# A nanobody at the surface of ribonuclease VapC

The starting design is a 120-residue nanobody that sits against a largely helical patch of the bacterial ribonuclease VapC.

Target: MREKAPLLFDSHALLKLFQKEAGHEKIARMLSQAMRSSTPMYMNAINLGEIIYSTKRAFGDQKKIEVLAHVERLGFRILPVQNDLVFRAAEYKASFSMSFPDCFALASAVEHGAVLVTGDPEFRAVEHLVAIAWV

Starting nanobody: QVQLQESGGGLVQPGGSLRLSCAASGFPVSNTALYWVRQAPEKGLEWVSTIFTRLGLFYYKDSVKGRFTVSRDNAKNTLYLQMNSLKPEDAAQYYCATESPFIFPTKTYRGQGTQVTVSS

Folding the sequences together gives this model.
Amino acid sequence: MREKAPLLFDSHALLKLFQKEAGHEKIARMLSQAMRSSTPMYMNAINLGEIIYSTKRAFGDQKKIEVLAHVERLGFRILPVQNDLVFRAAEYKASFSMSFPDCFALASAVEHGAVLVTGDPEFRAVEHLVAIAWV
Amino acid sequence: QVQLQESGGGLVQPGGSLRLSCAASGFPVSNTALYWVRQAPEKGLEWVSTIFTRLGLFYYKDSVKGRFTVSRDNAKNTLYLQMNSLKPEDAAQYYCATESPFIFPTKTYRGQGTQVTVSS
Repeated sequence: MREKAPLLFDSHALLKLFQKEAGHEKIARMLSQAMRSSTPMYMNAINLGEIIYSTKRAFGDQKKIEVLAHVERLGFRILPVQNDLVFRAAEYKASFSMSFPDCFALASAVEHGAVLVTGDPEFRAVEHLVAIAWV
Repeated sequence: QVQLQESGGGLVQPGGSLRLSCAASGFPVSNTALYWVRQAPEKGLEWVSTIFTRLGLFYYKDSVKGRFTVSRDNAKNTLYLQMNSLKPEDAAQYYCATESPFIFPTKTYRGQGTQVTVSS
């Protein structure tokens, strides 16, 4: 049995889905396909933190709870953030013009051999380091 | 079939404590978000607390933080709400709830509720 590569989602991709921004339908299809095929779905804790604070700030506590309920039921494995991941993300931050949270998404995707699901154009500079599913 | 049954309500003096139970059937409590909500007479439903078991997150309404604690027993498929330092404004019918389907829920499930009364 051949296993599919895991998908790792950054906060931008999931916020696009939850806020129903243009292109969100592709993300919904990717999630449905991954669930049907039992493809592992990951998110690091930093990117979950971004979803939490940005949703609360923009839409309040009720929407934050609603979005977290969606994340809970989708079955994401939340990847922990330990010192070695922080230090790897910092090396990427020094080398590329990317936000620090994006560097965590990159480092996590590389570590887990995952396809990075993102719509953030900053990741074009690192296409040689990680497979990217553009959304 | 998804079912929720609340129990443990009663009459308590201000400052007292109660522990509410929510027995779930038809789904495992360990795999979904579960909510505590309450309704006082002539008021709408008010969110109290949520447990996201897979995410390891617990959220509480500001007015109950430090006084209420949510927990669960997966073997009994039961959610609990420990309520300490109860105030008259906490008096309400308490419900546990969940939602389905997963990504875009269209149905909310809740039990019949259990009454909490706080009076001298």

Numbering runs sequentially along each chain, without an antibody scheme. The binder's CDR2 loop lays Phe52, Leu55, Leu57 and Tyr59 along the target helix carrying Ile65, Leu68 and Glu72, and its backbone hydrogen-bonds to that glutamate. Framework Trp47 meets target Ile65, while Ile103 in CDR3 rests on target Leu74.

All structures here are computed, and each outcome is a prediction from a modelled interface, not a measurement.

## CDR2 and CDR3 along the helix

Q: How do p.Thr53Ser and p.Ile103Leu alter the interaction?

A: The predicted interaction is enhanced, and this variant becomes the running best. Ser53 keeps the backbone bond to target Glu72, and Leu103 still meets target Leu74, so the contacts don't explain the gain.

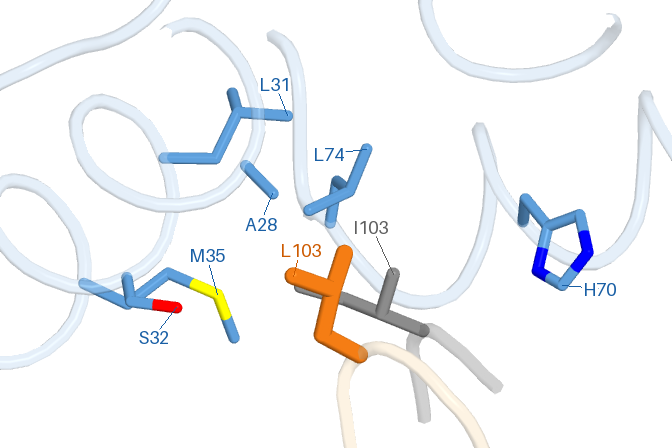
Change p.Ile103Leu (old side chain gray, new orange) near target Leu31, Met35 and Leu74 (blue). Here and below, any dashes link polar atoms that lie close in one sampled model; the text goes by what most predictions agree on, which may be fewer bonds.

Q: Verdict on p.Leu55Arg with p.Glu99Trp?

A: Strongly detrimental in the prediction, with no reliable placement on the target. Leu55 had nestled against target Leu68, Val71 and Ile78, and Glu99 had a salt bridge to target Arg73. Putting charge into a greasy patch and removing an ion pair could both hurt.

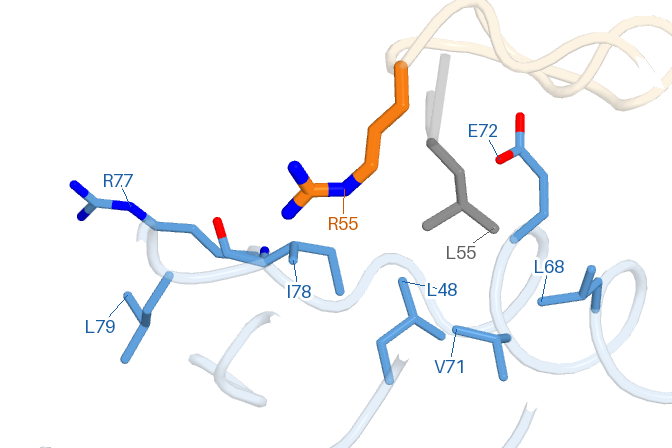
Change p.Leu55Arg, overlaid on the earlier pose, near target Leu68, Val71 and Ile78.

Q: Would ordering p.Ala33Val with p.Pro105Asp give me a better binder?

A: No, a worse one is predicted. Val33 adds packing on target Ala69 and Glu72, and Leu103 reaches target Met35. However, Asp105 only grazes target Arg73, where proline had rested, a loss that may outweigh those gains.

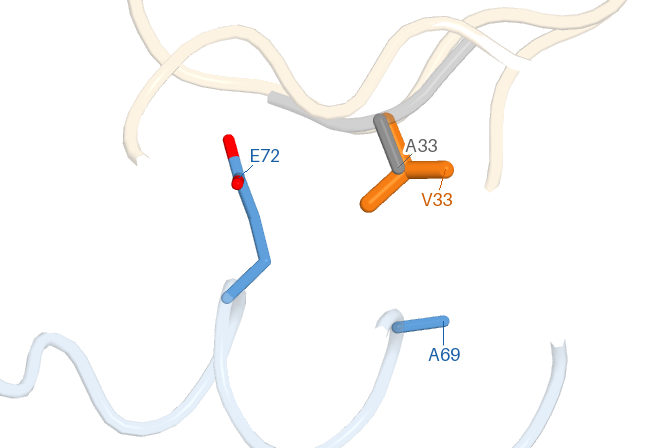
Change p.Ala33Val beside target Ala69 and Glu72.

Q: What do p.Phe52Arg and p.Phe104Thr do to the interaction?

A: It is greatly diminished in the model, which finds no convincing pose. Phe52 had covered target Ile65, Leu68, Ala69 and Glu72, and Phe104 lay against target His70. Polar replacements probably suit those surfaces poorly.

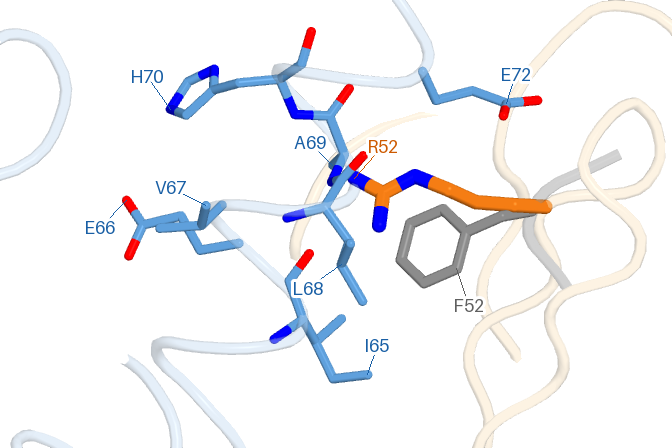
Change p.Phe52Arg, overlaid on the earlier pose, near target Ile65, Leu68 and Glu72.

Q: Verdict on p.Phe52Asp with p.Pro105Ala?

A: Predicted to be very detrimental, again without a dependable pose. Asp52 would put negative charge beside target Glu72, and the proline that packed against target Arg73 is gone.

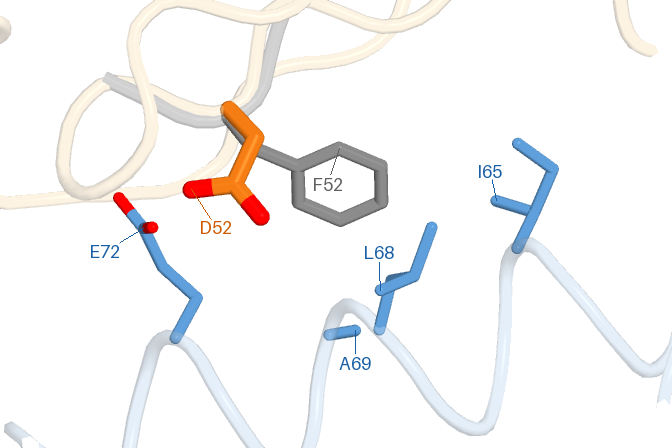
Change p.Phe52Asp, overlaid on the earlier pose, near target Leu68 and Glu72.

Q: Would p.Ser53Thr with p.Ser100Thr make a better binder?

A: No, expect a worse one. Thr53 adds a hydrogen bond to target Glu72, and Thr100 gains a backbone bond to target Arg73. These contacts don't explain the decline, but they show that extra hydrogen bonds need not improve a design.

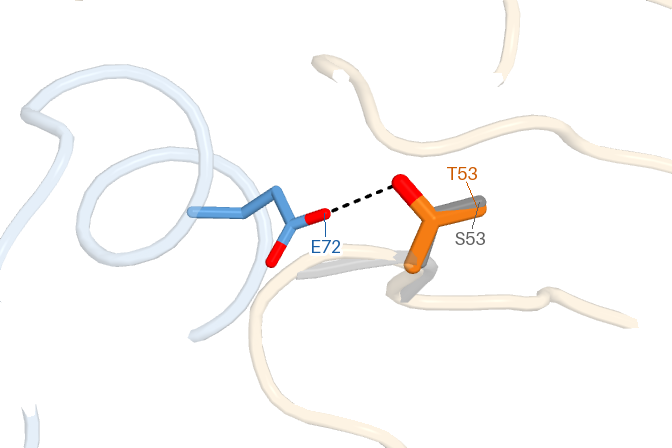
Change p.Ser53Thr beside target Glu72.

Q: How do p.Phe52Leu and p.Thr106Val affect the interaction?

A: The modelled interaction is enhanced, and both changes join the running best. Leu52 keeps target Leu68, Ala69 and Glu72 but releases Ile65. Binder Leu55 and Leu57 shed some packing, while Ala33 settles onto target Ala69, Glu72 and Arg73. The smaller leucine may let CDR1 approach, though position 106, with no lasting contact before or after, could contribute indirectly.

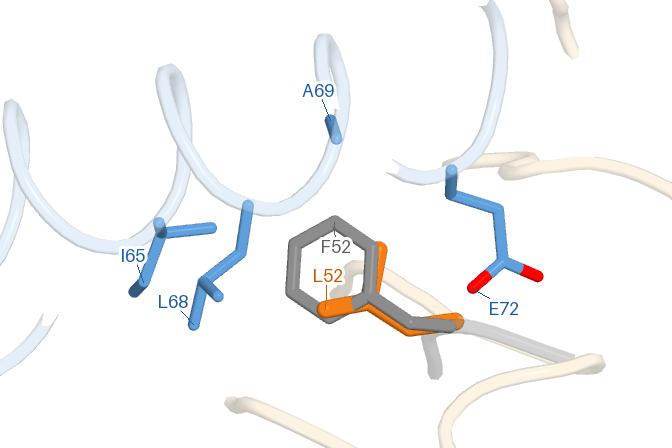
Change p.Phe52Leu among target Ile65, Leu68, Ala69 and Glu72.

## The CDR3 patch and the loop beyond the helix

Q: Verdict on p.Phe102Lys with p.Leu103Tyr?

A: Roughly neutral in the prediction, so the running best stays. In that design, Leu103 now reaches target Leu17, Ala28, Leu31, Ser32 and Leu74, while Phe102 covers target Leu17, Phe18 and His70. Lys102 abandons its patch, but Tyr103 takes it over, which may compensate.

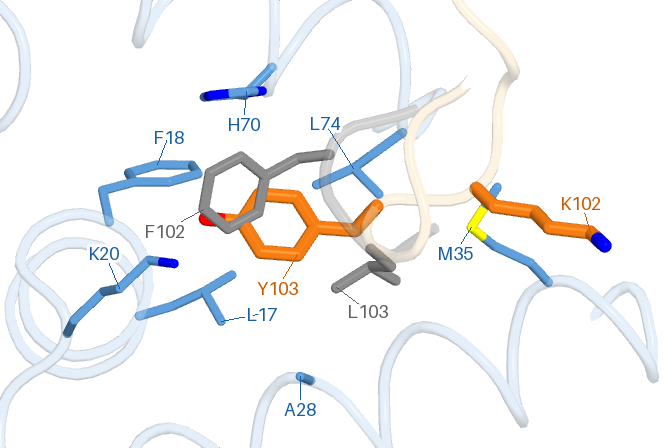
Changes p.Leu103Tyr and p.Phe102Lys near target Leu17, Phe18, His70 and Leu74.

Q: Would ordering p.Ser53Arg with p.Arg54Lys improve my binder?

A: No, it is predicted to be worse. Both positions keep their backbone bonds to target Glu72, but Lys54 lacks arginine's hydrogen bonds to the target backbone at Gly75 and Phe76. Lysine preserves the charge, yet apparently cannot replace arginine's branched set of donors.

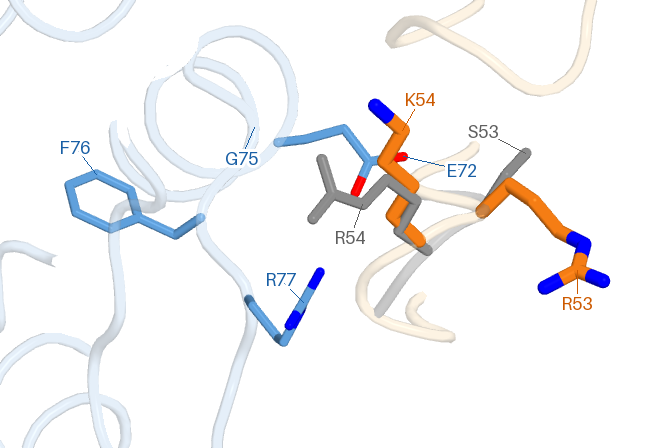
Changes p.Arg54Lys and p.Ser53Arg near target Glu72, Gly75 and Phe76.

Q: How do p.Glu99Trp and p.Leu103Phe alter the interaction?

A: The computed interaction is diminished. Trp99 leans on target Ala69 and Arg73 but cannot form the salt bridge. Phe103 leaves leucine's hydrophobic patch and merely brushes target Arg73. Either loss could matter.

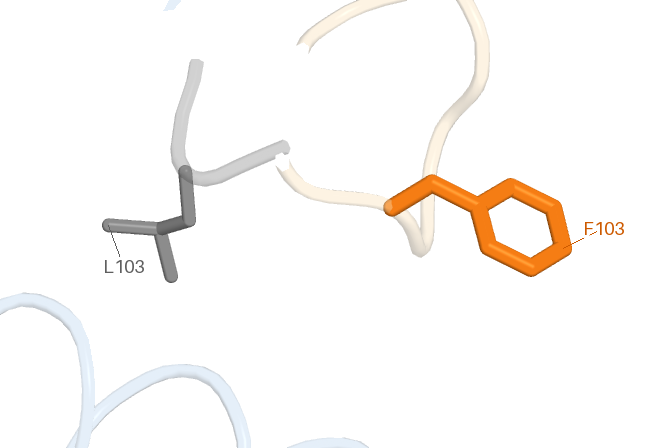
Change p.Leu103Phe, with the old binder overlaid on the new pose.

Q: Verdict on p.Thr32Arg with p.Leu52Thr?

A: Severely detrimental in the model, with no trustworthy pose. Thr52 offers less nonpolar surface for target Leu68 and Ala69. Arg32 replaces a residue that hardly made contact and might repel target Arg73.

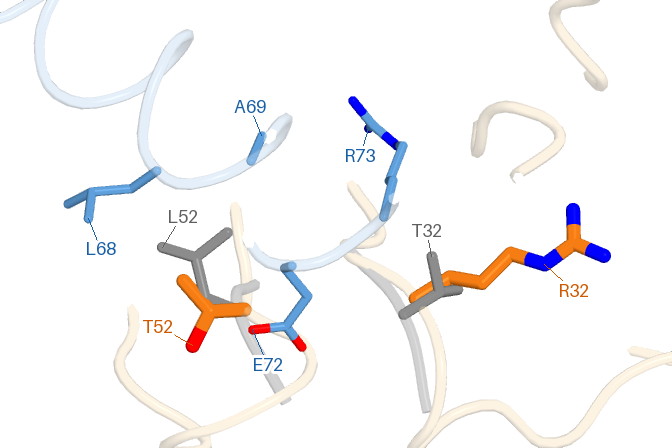
Changes p.Leu52Thr and p.Thr32Arg, overlaid on the earlier pose, near target Leu68, Ala69 and Arg73.

Q: Would p.Leu55Tyr with p.Leu103Asn give me a better binder?

A: No, a far worse one is predicted. Tyr55 loses target Leu68 and bonds to the target's Phe76 backbone, which binder Arg54 releases. Asn103 only skims target Met35, probably being too polar for the patch leucine filled.

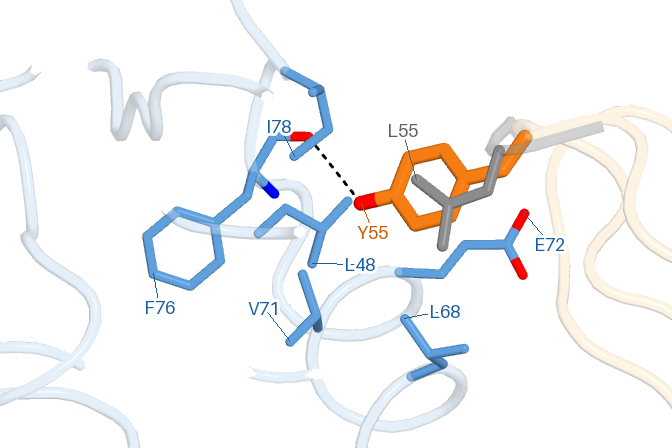
Change p.Leu55Tyr near target Leu68, Phe76 and Ile78.

## Around target Ile65 and along CDR2

Q: What do p.Thr50Phe and p.Tyr59Phe do to the interaction?

A: The predicted interaction is greatly diminished. Phe50 still meets target Ile65, but Phe59 loses target Lys64, and binder Ala33 slips off target Ala69 and Arg73. Added bulk at position 50 may shift the binder, or tyrosine's hydroxyl may be missed.

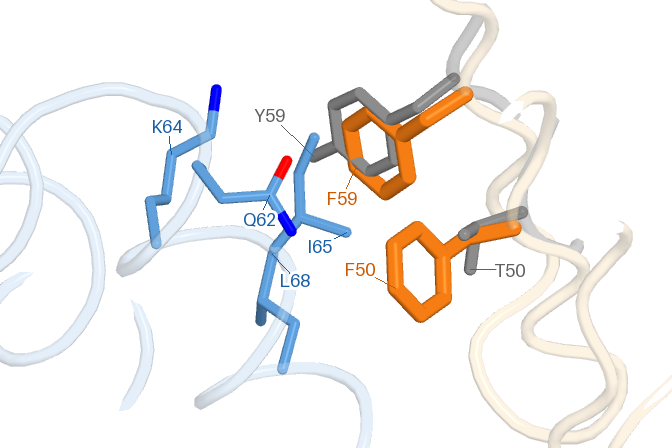
Changes p.Tyr59Phe and p.Thr50Phe near target Lys64, Ile65 and Leu68.

Q: Verdict on p.Thr50Val with p.Phe102Asp?

A: Detrimental, as computed. Val50 scarcely reaches target Ile65. Asp102 trades aromatic packing on target Leu17, Phe18 and His70 for a backbone bond to target Arg73, probably a poor exchange.

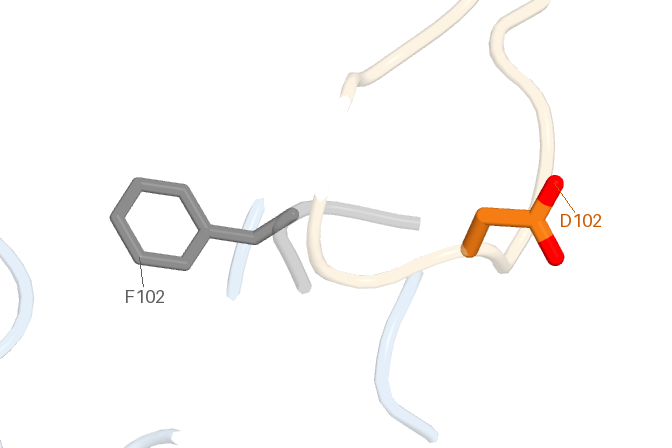
Change p.Phe102Asp, with the old binder overlaid on the new pose.

Q: Would ordering p.Thr32Glu with p.Thr50Ile beat the running best?

A: No, expect a worse binder. Glu32 brings a like charge near target Glu72, and Ile50 makes less contact with target Ile65 than threonine did. Binder Arg54 also loses its bond to target Phe76. Any of these could contribute.

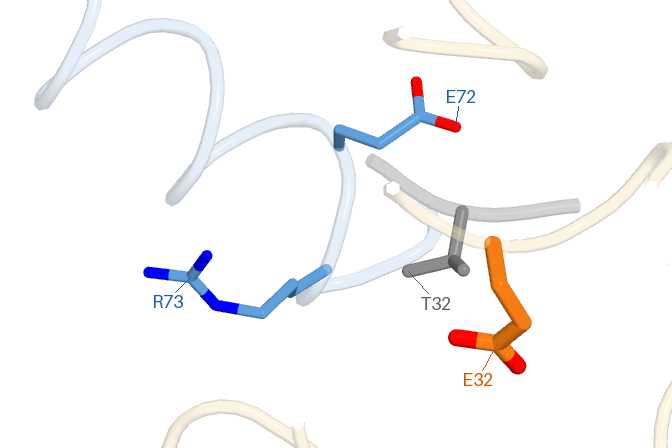
Change p.Thr32Glu near target Glu72 and Arg73.

Q: How does p.Thr50Ile alter the interaction when paired with p.Ser100Tyr?

A: The modelled interaction is diminished. Ile50 again only grazes target Ile65, and Tyr100 finds no lasting partner. Despite some new packing elsewhere, binder Tyr59 loses target Lys64, as in the previous variant, suggesting that isoleucine unsettles this corner.

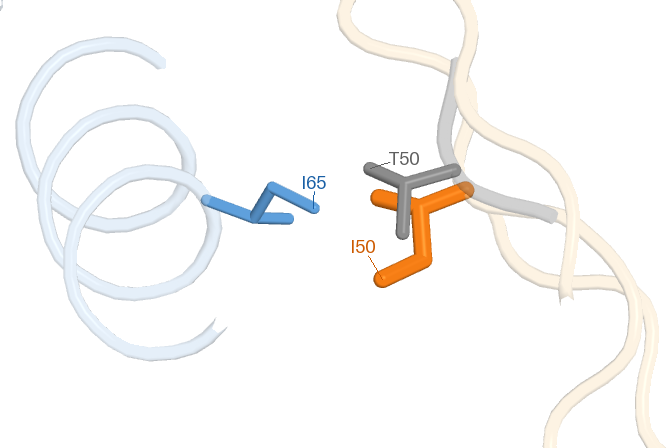
Change p.Thr50Ile beside target Ile65.

Q: Verdict on p.Leu52Ile with p.Arg54Gln?

A: Predicted to be about neutral, so neither is kept. Ile52 preserves leucine's contacts. Gln54 bonds to the target backbone at Phe76 and Ile78 instead of Gly75 and Phe76, suggesting that hydrogen bonding matters more here than charge.

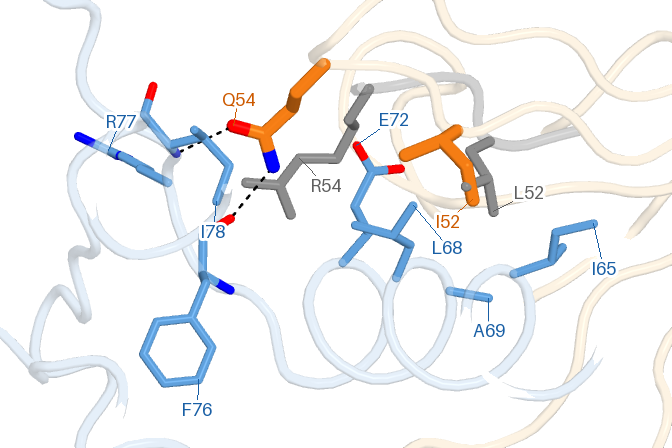
Changes p.Arg54Gln and p.Leu52Ile near target Leu68, Glu72, Phe76 and Ile78.

## The whole interface

The overall best carries p.Phe52Leu, p.Thr53Ser, p.Ile103Leu and p.Thr106Val. It is predicted to bind far better than the start, with moderate confidence in the modelled interface.

Final nanobody: QVQLQESGGGLVQPGGSLRLSCAASGFPVSNTALYWVRQAPEKGLEWVSTILSRLGLFYYKDSVKGRFTVSRDNAKNTLYLQMNSLKPEDAAQYYCATESPFLFPVKTYRGQGTQVTVSS

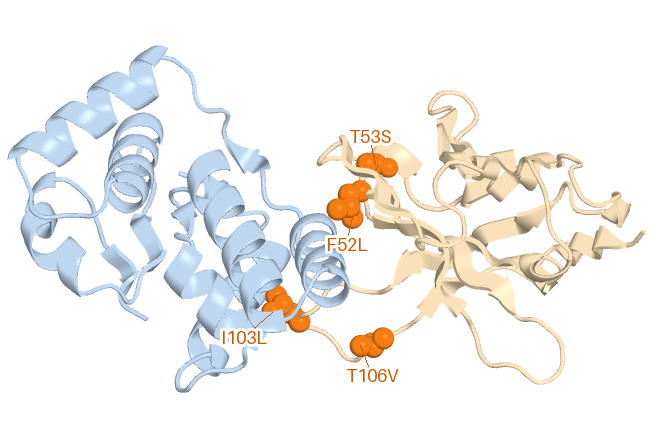
The final complex, with the target pale blue, the binder pale orange and side chains differing from the start as orange spheres.

What does VapC want from a binder? Changes came in pairs, so preferences at single positions are inferences. The predictions favor hydrophobic side chains along the target helix: leucine or isoleucine at binder position 52 and leucine at 55, flanked by Ala33, Trp47, Thr50 and Tyr59. They also favor Phe102 and Leu103 on the patch around target Leu17 and Leu74, although Tyr103 can apparently cover for a lost ring at 102.

The favored polar anchors are CDR2 backbone bonds to target Glu72, arginine or glutamine at 54 reaching the target backbone, and binder Glu99 paired with target Arg73. The predictions argue against polar or charged residues at binder position 52, arginine or tyrosine at 55, valine, isoleucine or phenylalanine at 50, tryptophan at 99, and giving up CDR3's hydrophobic packing without a replacement.